# Reshaping a minibinder against a DUF4369 domain-containing protein

An exposed β-strand offers backbone hydrogen bonds that almost any sequence could make, so a binder must recognize it through side chains. On the DUF4369 domain-containing protein from a Flavobacteriales bacterium, that means matching a mixture of charged, polar and greasy residues. All structures and outcomes here are computed rather than measured.

Target sequence: MNFIKIHIKSILLCTFLLVSGNLVHAQLYPVPLAQRVSNAQVIIEGIVISHVSFWDDQHHNIYTSNIIEVYKVFKGSLSAAKVEIITEGGKVGNEMQTVTHSLKLKIGDVGIFTCNANNINKADDTINQGYASFRTYADLQGFLVYDITKMSATDPFNSYSDVKTNLYPAITGLTNEQVRTIKEVNLYQKAK

Starting binder: MPEVTVTVDIDGKTYPAQVEEYRYDPDKGEWKLKLVDFLLREKDLSPGDLANKKVIVTIKFPDD

A model of the two together, with the target as the first chain:
Amino acid sequence: MNFIKIHIKSILLCTFLLVSGNLVHAQLYPVPLAQRVSNAQVIIEGIVISHVSFWDDQHHNIYTSNIIEVYKVFKGSLSAAKVEIITEGGKVGNEMQTVTHSLKLKIGDVGIFTCNANNINKADDTINQGYASFRTYADLQGFLVYDITKMSATDPFNSYSDVKTNLYPAITGLTNEQVRTIKEVNLYQKAK
Amino acid sequence: MPEVTVTVDIDGKTYPAQVEEYRYDPDKGEWKLKLVDFLLREKDLSPGDLANKKVIVTIKFPDD
């Protein structure tokens, strides 16, 4: 009787013990917004509209091709309506990769990306062919994700309570570039 | 019986990881894996060895 109860309790305890996630928080160091803006070649606001994962051309790592519909350009000469942002990890066939500190994007995510030119080649070069292609600077810290209902923005270490009032001027004050609108979108009216 | 294989790459060095349990979560459309990282605990790795290092976990699911 007692041995059976002890055995059952041990099995249940092992089933519910998860030992992941907490260590990642202690290893991430903040990169200030000024540094992210300074080191980015292109800064855009936009929405994630699709994603597809692929092997690189050496079949070493899996990446994800994310297509962004561009709303505004805060830095750089970009004029395209859509761009590609490559992120680390994803799933191709029966293989999956996850990478620490990588940016993970969902369809419908809206925010500001601080980007540099992509240097990852695809094994299948037909995937999202023809888009200008980028990577974020400082991985997951290269994206300020919006909460559309509050029009606030966050990254892992920072929060901005009103994007138009607090985030846009913080970026334009650092770039010395004129903001260009590629697609006019009234994000504030959808909250009503 | 089908096996899920997991490898962990830390700063270019590959370590096998033991999978204790895996299941598909249909509500989220996601695979959930319970990894036992005692192979990493059995290596002489300190918390400082992992600081600022890129860790890549590769998961290979069995064929259906």

The 64-residue binder pairs its fifth strand and the following loop with target residues N94 to T100, using the backbones of V55, V57, I59 and F61.

## E20L/A51R/I56P/F61W

Binder E20, in strand 3, has no stable contact, and loop residue A51 grazes target Q27. I56 rests on target Q97 and V99, and F61 on target K91, N94 and M96. Once all four substitutions are introduced, the design becomes a weaker binder in the prediction.

R51 gains backbone hydrogen bonds and W61 reaches target L13, but P56 loses target V99 and its neighbors lose packing. Proline suits strands poorly and is a plausible culprit, though it is not tested alone.

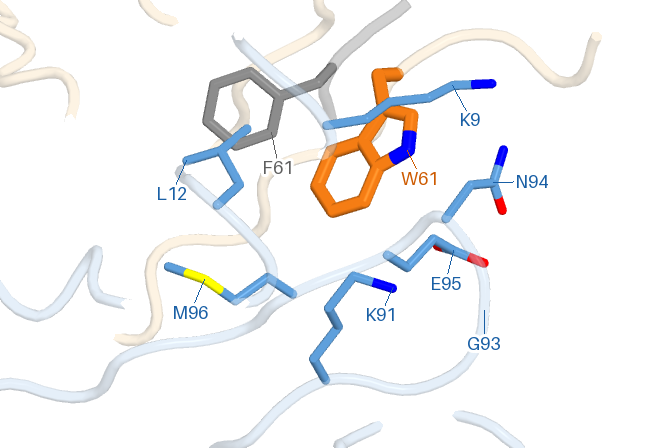
F61W near target K91, N94 and M96, with the old side chain gray, the new one orange and target residues blue. The close-ups each come from a single predicted structure, whose polar contacts are dashed; the description keeps to bonds found in a majority of the models.

## E21Q/K54N/I59L/F61W

Binder E21, in strand 3, makes no lasting contact. K54, in strand 5, forms a salt bridge with target E88, while I59 and F61 lie against target M96. The predicted annotation for this set is affinity-reducing.

No reliable binding arrangement emerges. Asparagine cannot supply lysine's charge, which may contribute.

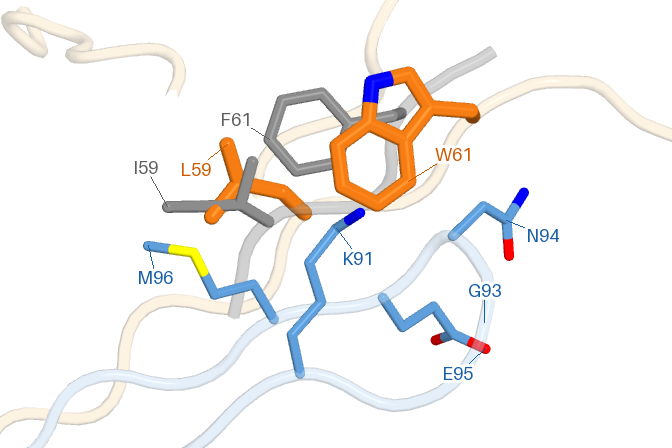
F61W and I59L beside target K91, N94 and M96, with the variant overlaid on the earlier pose.

## L35I

Binder L35 sits in strand 4 without a consistent target partner. The prediction flags L35I as probably indistinguishable from the running best.

The pose shifts and binder K53 gains a hydrogen bond to target T100, but I35 remains unengaged, which may explain the indifference. The substitution is not kept.

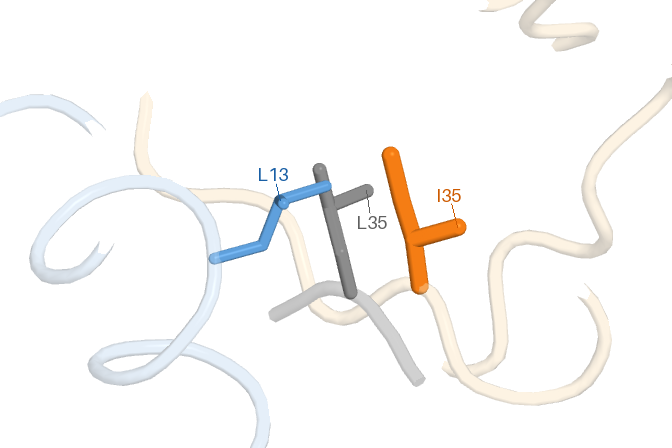
L35I with target L13.

## L50F/V57K/I59E/K60H

Binder loop residue L50 brushes target Q27, while V57, I59 and K60 lean on target T98, M96 and E95, respectively. Against the target, this variant is predicted to perform worse than the running best.

H60 gains a hydrogen bond to target E95. K57 and E59 keep their backbone bonds but lose their packing, suggesting that charged side chains are poor replacements for hydrophobic ones here.

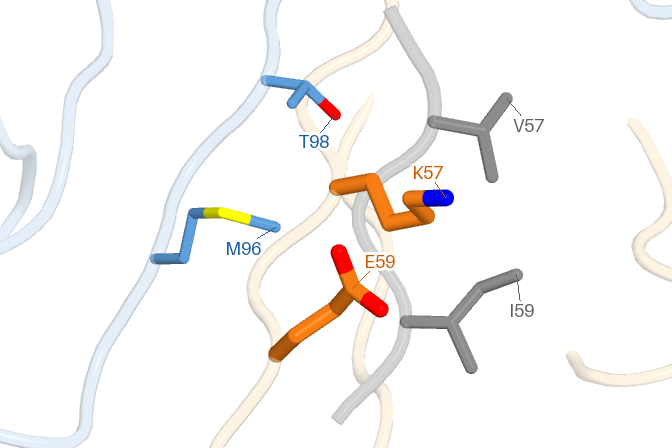
V57K and I59E opposite target M96 and T98.

## E21Q/P47N/K54L/P62E

Binder E21 and loop residue P47 lack stable contacts, P62 skims target N94, and K54 pairs with target E88. With these substitutions, the binder is expected to hold the target far less firmly.

The complex cannot be modelled with confidence. Both variants that remove K54 fare badly, hinting that its salt bridge matters, but both also carry E21Q and other changes.

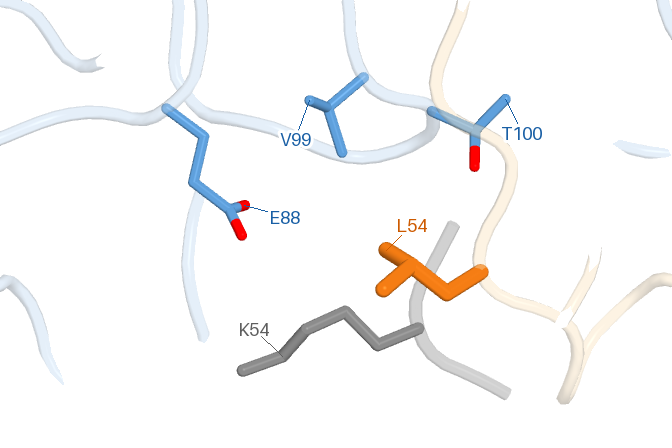
K54L near target E88, V99 and T100.

## K34D

Binder K34, in strand 4, lies against C14 of a target helix. Once K34D is introduced, predicted binding becomes neither tighter nor weaker.

D34 only grazes target T15. Tolerance of a charge reversal suggests that the lysine contributes little in this pose. The starting design remains the running best.

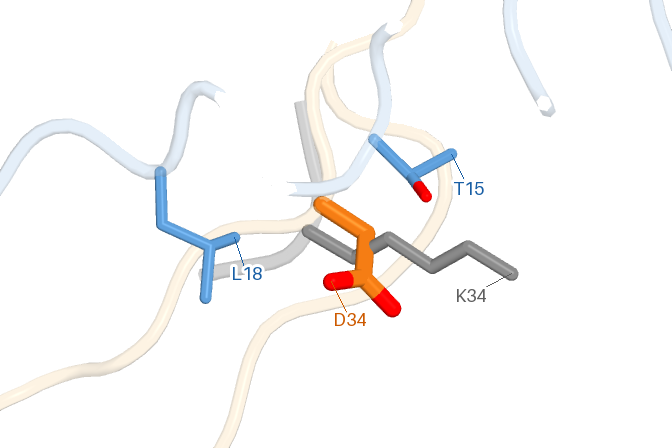
K34D beside target T15 and L18.

## T7E/K53A/V55S/I59F

Binder T7, in strand 1, has no regular partner. Loop residue K53 brushes target T100, V55 packs against it, and I59 meets target M96. The predicted annotation is affinity-enhancing, and all four substitutions carry forward.

E7 hydrogen-bonds to target H60, F59 retains the M96 contact, and S55 keeps its backbone bonds while losing packing. In the shifted pose, binder L50 meets target V24 and binder K54 gains a salt bridge to target D139. These additions may outweigh the lost packing, but no single substitution can be credited.

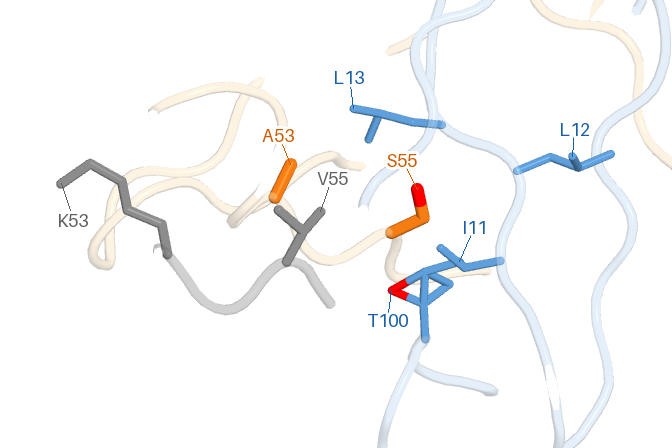
V55S and K53A with target I11, L12, L13 and T100.

## A51I

In the new running best, binder A51 rests on target Y29. The prediction flags A51I as probably looser.

I51 makes a backbone hydrogen bond with target H25, while binder L50 moves from target V24 to Y29. The bulkier residue may push the loop into a less favorable position.

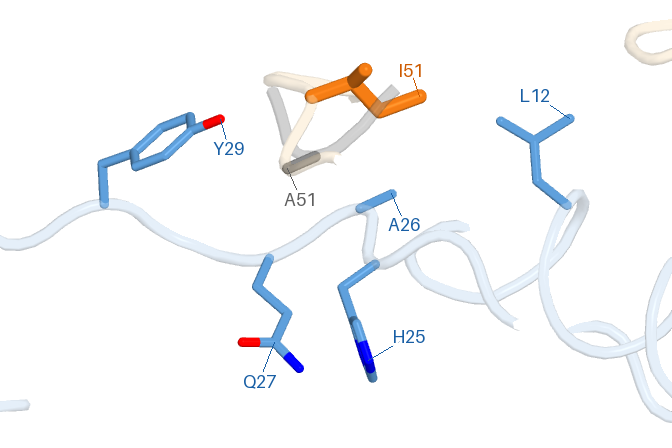
A51I among target H25, A26, Q27 and Y29.

## L33V

Binder L33, in strand 4, shares a backbone hydrogen bond with target I4 and touches target I6. The L33V variant is predicted to perform better than the running best, and replaces it.

V33 instead packs against target V19 and L23 and pairs with the backbone of target S20 and N22. Binder E30 and W31 engage target L18. Valine is compact and favors strands, which may help strand 4 pair with this different stretch.

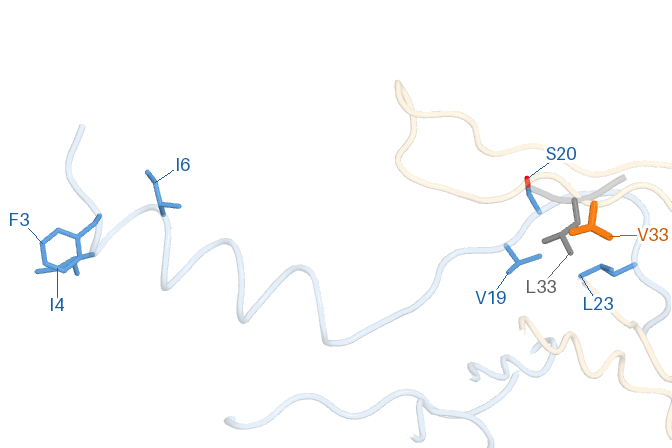
L33V with target I4, I6, V19, S20 and L23.

## L35I/D37P/E42R/D63E

Binder L35 now contacts target N22 and L23. In the binder's loops, D37 and E42 have no steady partners, and D63 hydrogen-bonds to target N94. With these substitutions, the binder is modelled to hold the target more firmly, so all four are kept.

I35 pairs with the backbone of target G21, P37 nestles against target L18, V19 and S20, and binder K34 gains a hydrogen bond to target N22. E63 rests on target N94, while R42 stays unengaged. Proline's nonpolar ring plausibly suits the greasy patch better than aspartate, although its effect is not isolated.

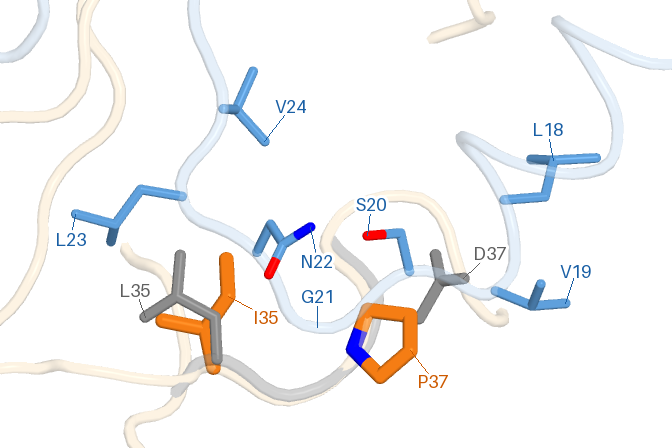
L35I and D37P along target L18 to V24.

## I35Q

Binder I35 both packs against and hydrogen-bonds with target G21. Once I35Q is introduced, the design becomes a weaker binder by prediction.

Q35 merely brushes target V24, and binder V6, K34 and P37 lose contacts with target L23, N22 and V19. A flexible, polar side chain probably supports this arrangement less well than a branched, hydrophobic one.

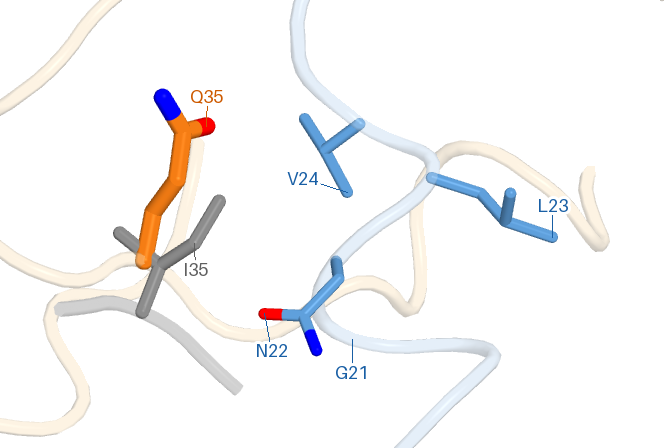
I35Q beside target G21 to V24.

## E21D

Binder E21 still has no persistent target contact. The computed annotation for E21D is affinity-neutral.

D21 is equally uninvolved, so shortening the side chain while preserving its charge presumably changes little. The running best keeps E21.

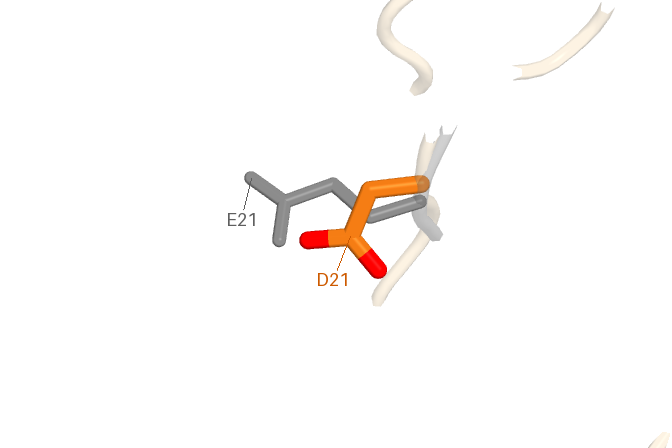
E21D, with no target residue near enough to show.

## F38W

Binder loop residue F38 sits against target V24. The prediction flags F38W as probably looser than the running best.

W38 finds no stable contact, and binder K34 and I35 lose their hydrogen bonds to target N22 and G21. The larger ring may fit poorly and unsettle its neighbors.

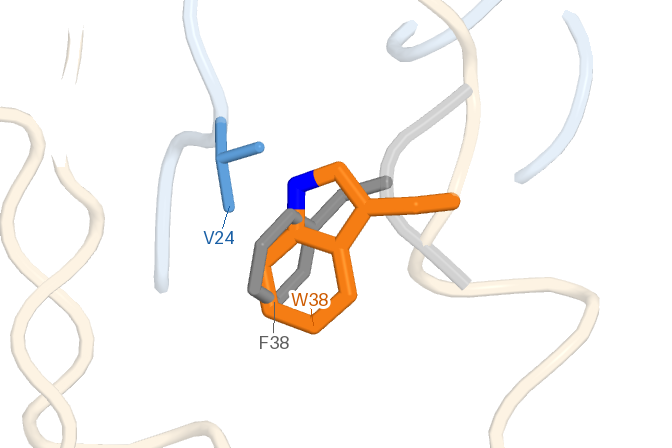
F38W next to target V24.

## I35V/L39E/L40E/F61H

Binder I35 pairs with target G21, loop residues L39 and L40 skim target L18, and F61 covers target N94 and M96. This variant is predicted to perform far worse than the running best.

There is no dependable pose to interpret. Placing acids beside target leucines while reducing hydrophobic bulk elsewhere could weaken several contacts together.

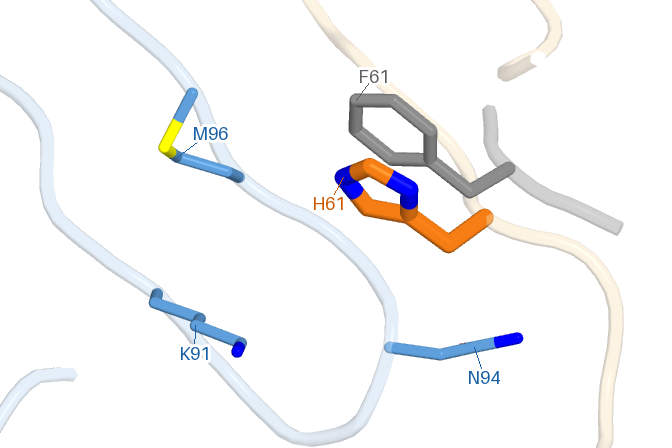
F61H near target K91, N94 and M96.

## W31E/I35E/V57N/E63H

Binder W31, in strand 4, grazes target M96, while I35, V57 and E63 lie against target G21, L23 and N94, respectively. With these substitutions, the binder is expected to hold the target far less firmly.

Its placement is too uncertain for contacts to explain the result. Making hydrophobic strand residues polar may damage the interface, the binder's fold, or both.

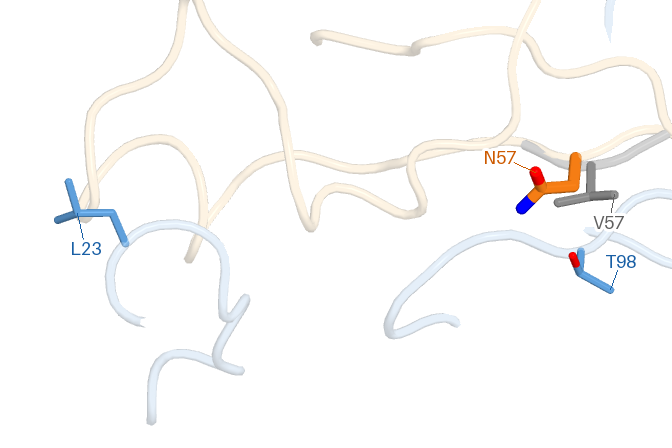
V57N with target L23 and T98.

## What this target wants from a binder

The best design carries T7E/L33V/L35I/D37P/E42R/K53A/V55S/I59F/D63E. It is predicted to bind far better than the start, with a confidently modelled interface.

Final binder: MPEVTVEVDIDGKTYPAQVEEYRYDPDKGEWKVKIVPFLLRRKDLSPGDLANAKSIVTFKFPED

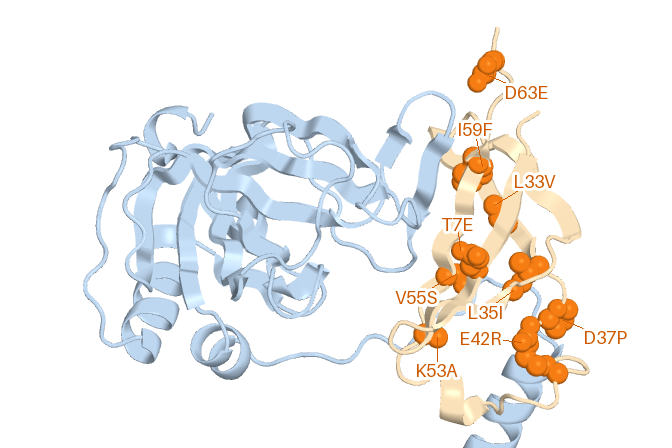
The final complex, with the target pale blue, the binder pale orange and substituted side chains as orange spheres.

The predictions favor an intact fifth strand whose backbone, from binder position 55 to 61, pairs with target N94 to T100. Along it, they favor lysine at 54 opposite target E88 and hydrophobic residues at 56, 57, 59 and 61. Serine fits at 55, where it also hydrogen-bonds to the backbone of target V24.

They also favor a second, largely nonpolar surface against target L18 to V24, using binder I35, P37 and F38, supported by V6, V8 and L50. Valine at 33 is the only improvement isolated on its own, although it is not among the final design's steady contacts.

The predictions disfavor glutamine at binder position 35, tryptophan at 38 and isoleucine at 51. Less certainly, because these changes come in combinations, they argue against removing K54, putting proline at 56, or placing charges at 57 and 59.